# Shaping a minibinder around a phenylalanine on a BH2119-like protein

A phenylalanine sits on a helix of our target, a BH2119-like protein from Bacillaceae, offering a greasy ring to an approaching partner. Around it lie polar loops, short stretches of strand and a helix bearing two tyrosines. The binder is a helical protein of 63 residues. All structures and binding effects here are computed, so experiments might tell a different story.

Target sequence: MTMVTKIINKEAFKAIGVKWIGTFEQAAKGEIKSFHKGFLERKNEIKSAVNPENIIGLSYHINENGFTYYLALEVEDTTVIPEKMELITVSAYAFASTEYKGKAVQEAYTGLYAWIKQNGYSLKQSELEHLEEYPGSFNPLKDTPELKINIPILV

Starting binder: MKKITVQELYEVLKKVIGLKEAYRLAPMYIDNETVLLSDIEKVMKIIFPENAEEIIEEVKKRL

A model of the two together, with the target as the first chain:
């Protein structure tokens, strides 16, 4: 259980992927894991992916009714969008970023939020709440948690 | 082991630290139906040291 946390700056980018909208109860019952498994079956349809081995998870519009979650691959060429997928434009952000491989994603988020506070950073008030990065072969139903977590901050 | 549902934890967080902050943390537990009291105590003391005692007491009322 080792976490490496640092500040990174990411330029705006485009991605193509699938959208889930649901409640926190639906997510807790496994809908996000099923959603991720479904995306693994379709990700090769995104022919324009610049890094198909880096699956991007984006959490938007967190509110009392739940949230919007995307699973996507970064693209530069947006001329072909597969059926029932959509284009996502992600703004430029500074992130507090951590790589994690361990038993519980909660450990990673706990450590990252603590690091942000301890180092005097403020969370950015933005539409994007979290940006996660998974290995392209990561199976959420079978594999031990492995991801990079990126939280927008003010710098 | 004493535990509560993730939904109950979110209700406590909304009460103590506000709706937006509570929902910002919601994805931390996205794959869990319940959370242990011991884990709540550890996490809240780290992230919300000023509010941790109040959060923990509210959780305990729902056990």
């Amino acid at each position: 259980m080792t976490m490496v946390t640092k500040i990174i700056n990411k330029e705006a980018f485009k991605a193509i992927g699938v959208k889930w909208i649901g409640t926190f109860e639906q997510a807790a019952k496994g809908e996000i894991k099923s959603f991720h498994k479904g995306f693994l079956e379709r990700k090769n349809e995104i022919k324009s992916a610049v890094n198909p081995e880096n699956i991007i998870g984006l959490s938007y519009h967190i509110n009392e009714n739940g949230f919007t979650y995307y699973l996507a691959l970064e693209v530069e060429d947006t001329t072909v969008i597969p059926e029932k997928m959509e284009l996502i434009t992600v703004s430029a952000y500074a992130f507090a970023s951590t790589e994690y491989k361990g038993k519980a994603v909660q450990e990673a988020y706990t450590g990252l939020y603590a690091w942000i506070k301890q180092n005097g950073y403020s969370l950015k008030q933005s539409e994007l709440e979290h940006l996660e990065e998974y290995p392209g072969s990561f199976n959420p139903l079978k594999d031990t948690p492995e991801l990079k977590i990126n939280i927008p901050i003010l710098v | 082991m004493k535990k509560i549902t993730v939904q109950e934890l979110y209700e406590v967080l909304k009460k103590v630290i506000g709706l937006k902050e509570a929902y910002r943390l919601a994805p931390m537990y996205i794959d869990n139906e319940t959370v242990l009291l011991s884990d709540i105590e550890k996490v809240m003391k780290i992230i919300f040291p000023e509010n941790a005692e109040e959060i923990i007491e509210e959780v305990k009322k729902r056990l």

Every mutation is in the binder. Each mutant is built on, and compared with, the working design, meaning the best one so far.

## Helix 2 and the loop after helix 3

What does Y23S do in helix 2?

Prediction: binding is essentially unchanged. The tyrosine lies against target F24, I62, N63 and E64 and hydrogen-bonds to the E64 backbone, whereas serine only grazes F24. Binder L19 picks up target N63, which may partly compensate. Y23 stays.

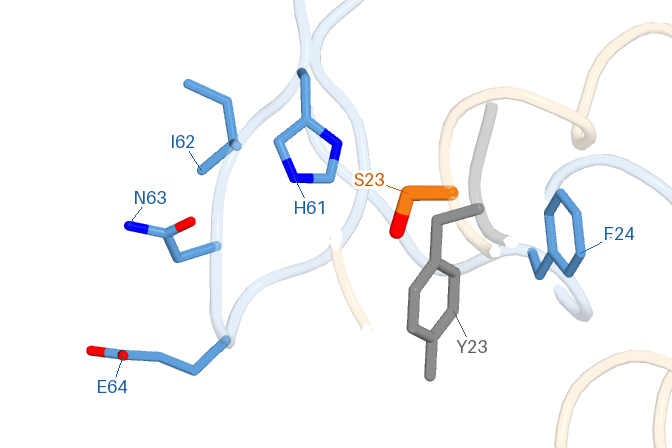
Y23S beside target F24, I62, N63 and E64, with the old side chain gray, the new one orange and target residues blue. Dashes in these pictures mark polar contacts in a single prediction; the text goes by what most predictions agree on, which may be fewer bonds.

How does P49E fare in the loop after helix 3?

Prediction: there is no clear effect on binding. Glutamate keeps proline's contact with target K117 and adds a salt bridge, but the binder shifts, trading contacts elsewhere. An exposed charge pair competes with water and may be worth little. Proline remains.

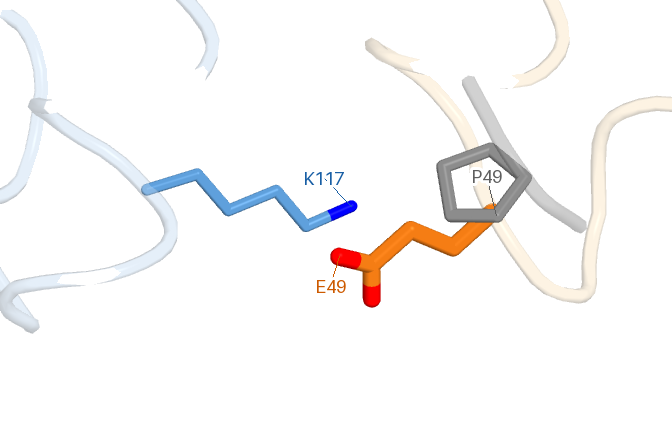
P49E next to target K117.

What about Y29F, at the end of helix 2?

Prediction: the modelled interaction gets stronger. Tyrosine rests on target Q106 and hydrogen-bonds to it, while phenylalanine, lacking the hydroxyl, only brushes it. That bond seems dispensable, though the contacts don't explain the gain. Y29F joins the working design.

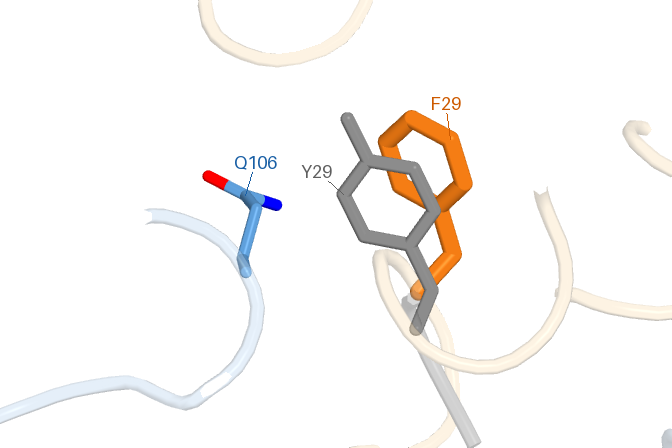
Y29F beside target Q106.

What happens with P27E, within helix 2?

Prediction: this mutation is expected to boost binding. Proline touches target Y109 and H130; glutamate reaches target F24 and hydrogen-bonds to H130, despite the like charge of target E132 nearby. Binder Q7 also gains hydrogen bonds to the backbone of target F24 and E25. Longer reach, or removing proline from a helix, could be responsible. P27E is kept.

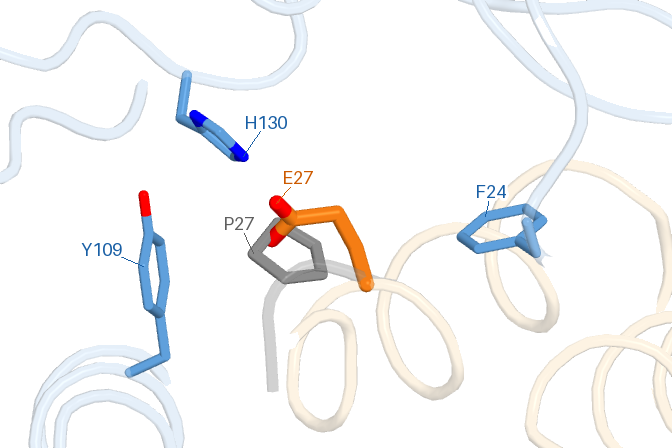
P27E among target F24, Y109 and H130.

## The flanks of the interface

What does L19V do near the start of helix 2?

Prediction: binding is reduced. Leucine spans target I62 and N63, but valine meets only I62, suggesting it is too short for this loop. Leucine stays.

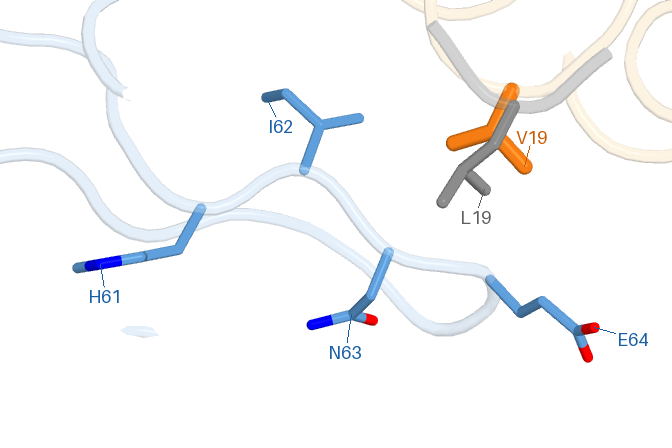
L19V facing the target loop from H61 to E64.

How does E33K+V43L, in the loop after helix 2 and in helix 3, turn out?

Prediction: the effect is strongly negative. Beforehand, E33 touches target A28 and V43 skims target Q106 and T110. Afterwards the binder cannot be placed reliably, so neither mutation can be singled out. Both are dropped.

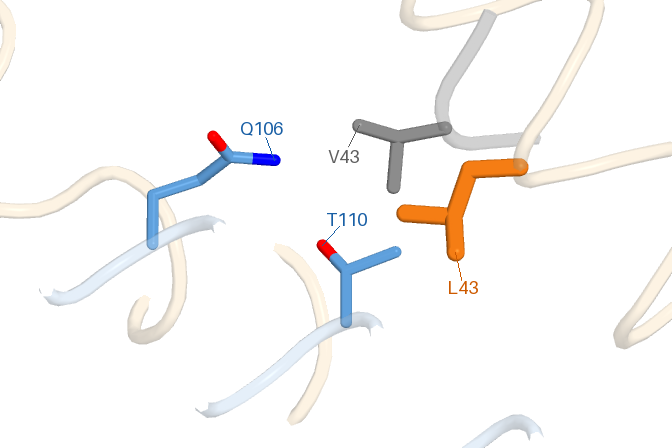
V43L near target Q106 and T110.

And L19I, in helix 2?

Prediction: binding holds about steady. Isoleucine, the same size as leucine, covers both target I62 and N63, which fits the idea that valine lacks reach. L19 is retained.

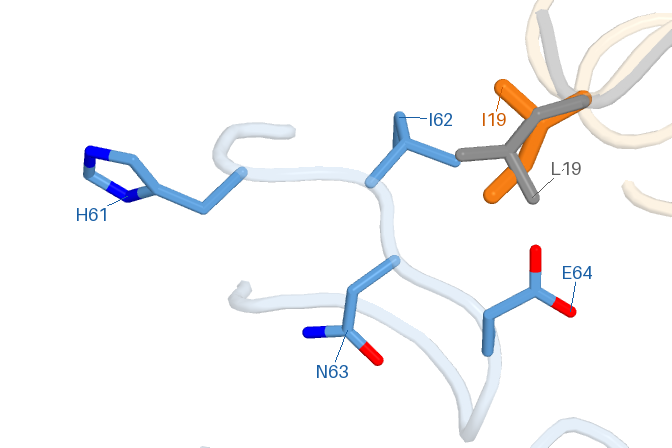
L19I facing the target loop from H61 to E64.

What does E11D change in helix 1?

Prediction: binding is improved. Glutamate lightly touches target E64 and N65, and aspartate just E64. The shorter side chain might hold its negative charge farther from E64, but such faint contacts don't settle the reason. E11D carries forward.

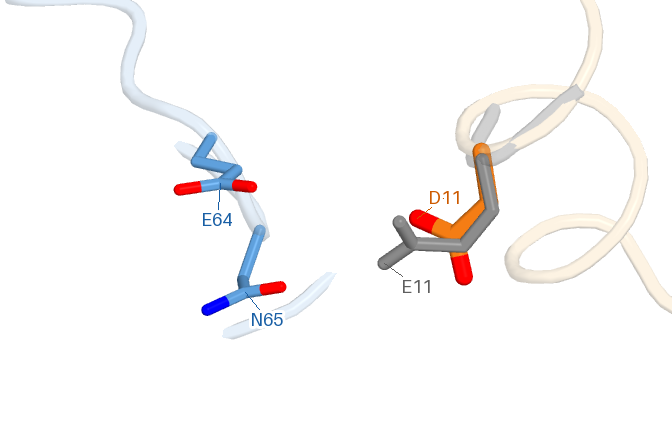
E11D near target E64 and N65.

## Along the target's tyrosine-bearing helix

What comes of I46T in helix 3?

Prediction: the modelled interaction stays much the same. Both isoleucine and the smaller, polar threonine sit against target T110, so this contact seems undemanding. Isoleucine remains.

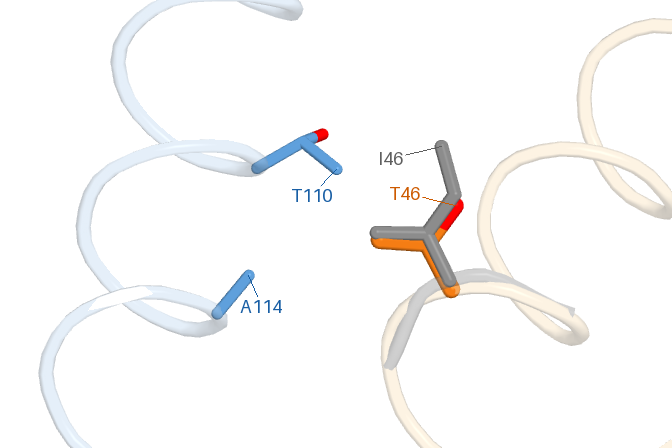
I46T beside target T110 and A114.

How does M28F fare in helix 2?

Prediction: the swap is expected to weaken binding. Methionine stretches across target Q106, Y109, T110 and Y113, while phenylalanine loses both tyrosines. A flexible chain probably follows this surface better than a rigid ring. M28 stays.

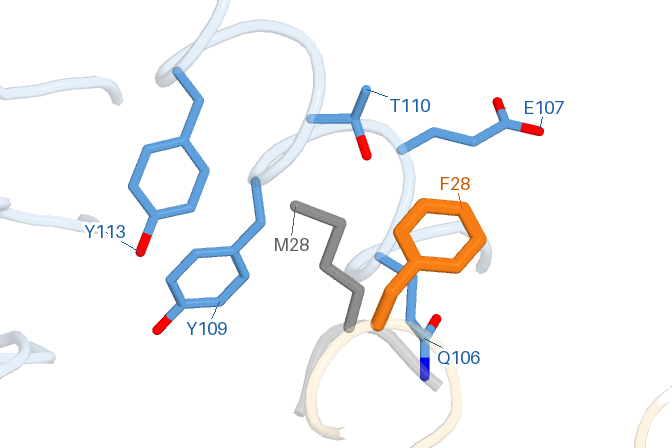
M28F facing target Q106, Y109, T110 and Y113.

What about F29W, next door?

Prediction: binding is about the same. Tryptophan leans on target Q106, as phenylalanine now does, and small gains elsewhere come with small losses. The larger ring apparently adds little, and F29 is retained.

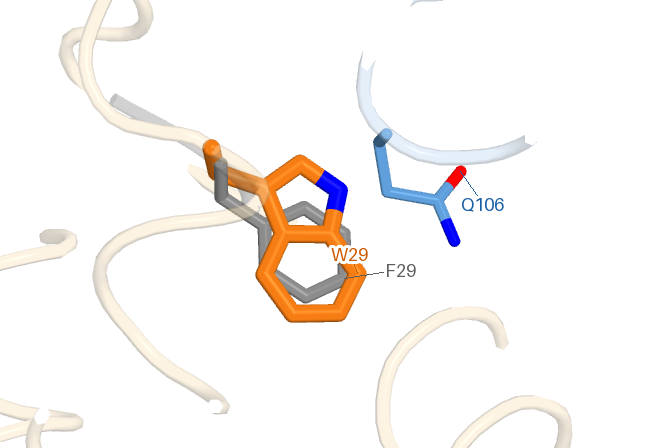
F29W beside target Q106.

## The central patch and the charged rim

What does E27M+F48D do, in helix 2 and the loop after helix 3?

Prediction: together they are expected to strengthen binding. Methionine keeps glutamate's contact with target F24, adds target F67 and removes the negative charge near target E132. At position 48, a phenylalanine that hardly reaches target K117 becomes an aspartate forming a salt bridge with it. Both make chemical sense, but their shares cannot be separated here. Both enter the working design.

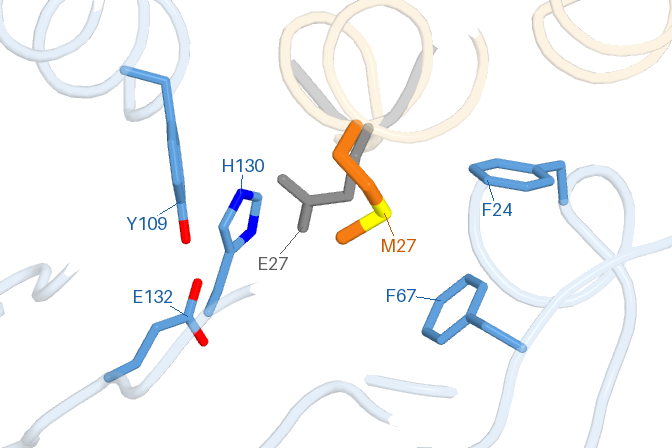
E27M among target F24, F67, Y109, H130 and E132.

What does Y23S do in this new setting?

Prediction: binding is again largely unaffected. Tyrosine now contacts target F24, I62, F67, E129 and H130 and hydrogen-bonds to S59; serine keeps only I62. Binder M27 spreads onto target S59 and E129, perhaps making up for the missing ring. Y23 stays.

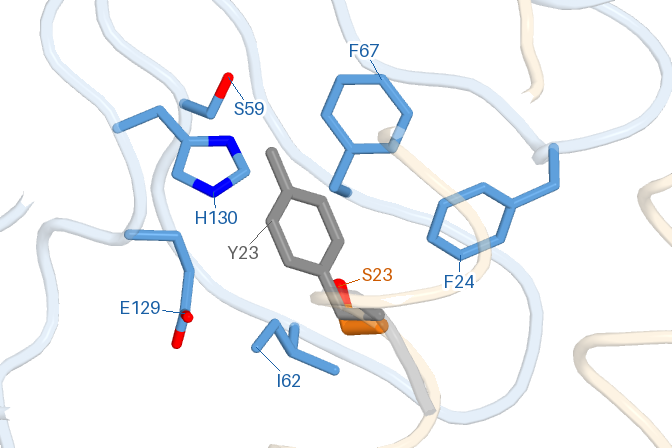
Y23S among target F24, S59, I62, F67, E129 and H130.

How does E33H fare in the loop after helix 2?

Prediction: the effect is negative. Glutamate lies against target K29, whereas histidine finds no lasting partner. An acid plausibly suits the lysine better, even without a salt bridge. E33 remains.

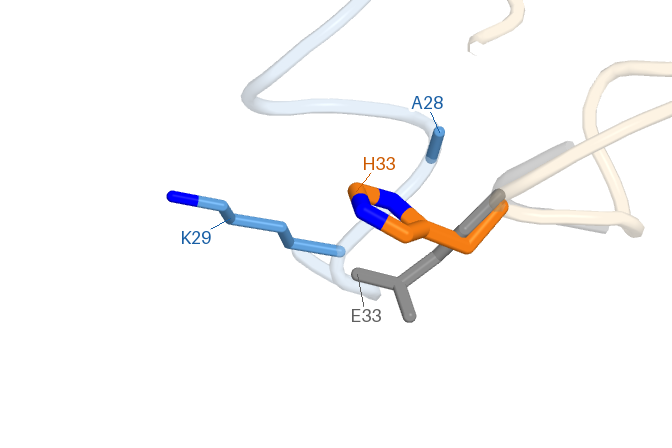
E33H near target A28 and K29.

## Helices 1 and 2 against the target's loop

What happens with L19Y+Y23D, both in helix 2?

Prediction: the modelled interaction gets weaker. L19, by now only brushing target I62, N63 and E64, becomes a tyrosine resting on H61 and E64. D23 keeps target F24 and hydrogen-bonds to H61, but gives up I62, F67, H130 and the S59 bond, and brings its charge close to target E129. Since serine is tolerated here, repulsion is a likelier culprit than the lost ring, though L19Y may contribute. Neither is kept.

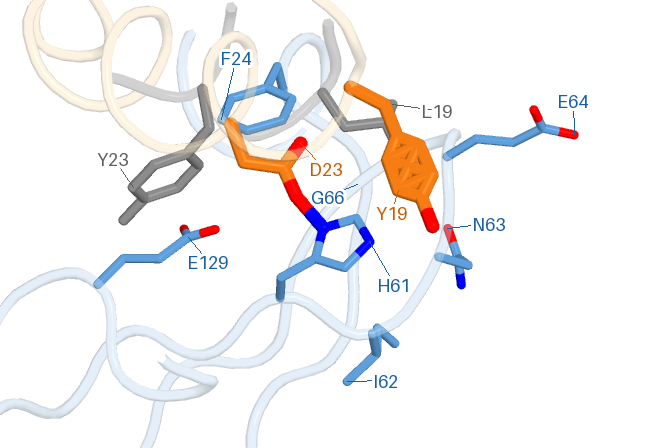
L19Y+Y23D near target F24, H61, I62, E64 and E129.

What does Y10W do in helix 1?

Prediction: it is expected to diminish binding. Both rings contact target F24, E64 and N65. Tryptophan also touches N63 but loses tyrosine's hydrogen bond to that backbone, while binder Q7 loses its packing on target F24 and its bond to the N65 backbone. The bulkier ring may upset this polar network. Y10 stays.

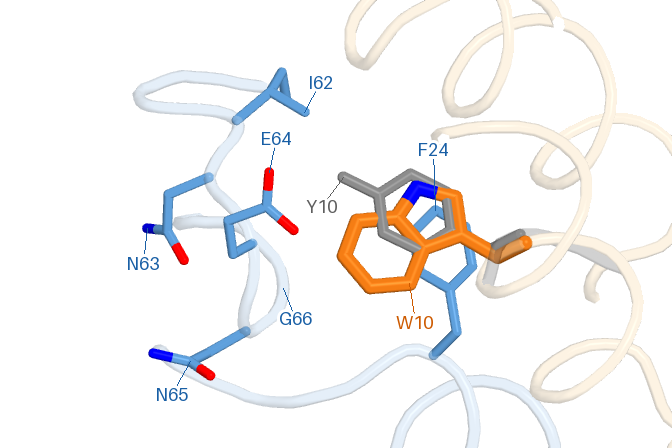
Y10W between target F24 and the loop from I62 to G66.

## The loop after helix 3

What comes of D48N in this loop?

Prediction: binding barely moves. Asparagine loses aspartate's salt bridge to target K117 and makes no stable contact, but binder E50 pairs with the lysine instead. One acid can apparently cover for another. D48 is retained.

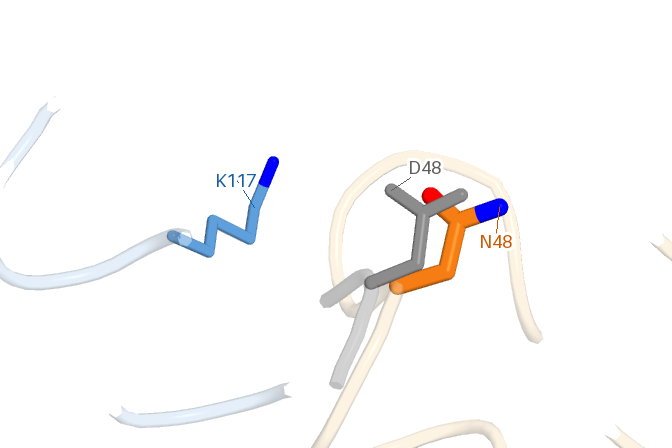
D48N near target K117.

## What this target wants

The best design carries E11D+P27M+Y29F+F48D. It is predicted to bind far better than the starting binder, and its interface is modelled with confidence.

Best design: MKKITVQELYDVLKKVIGLKEAYRLAMMFIDNETVLLSDIEKVMKIIDPENAEEIIEEVKKRL

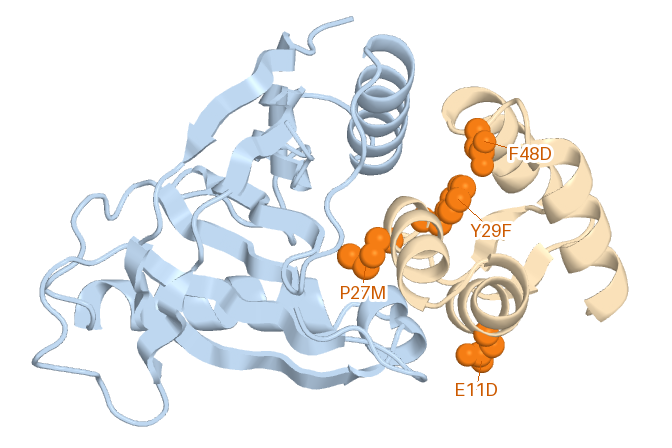
The final complex, with the target pale blue, the binder pale orange and side chains that differ from the start as orange spheres.

The predictions favor a largely nonpolar collar around target F24, supplied by binder V6, Y10, Y23, A26, M27 and I30. Flexible methionines suit the middle: M27 reaches target F24 and F67, and M28 lies on target Y109 and Y113. Tyrosine is preferred to tryptophan at binder position 10, where it and Q7 hydrogen-bond to the target backbone. Binder position 19 favors leucine or isoleucine, 29 phenylalanine or tryptophan, and 11 aspartate over glutamate. Position 23 tolerates serine and 46 threonine.

At the rim, the models pair complementary charges: binder K14 with target E64, binder K20 and R24 with target E129, binder D31 and E33 near target K33 and K29, and a binder acid at 48 or 50 with target K117.

The predictions argue against binder mutations L19V, M28F, Y10W and E33H, against L19Y+Y23D, and most strongly against E33K+V43L. They also suggest caution with acids that approach target E129 or E132.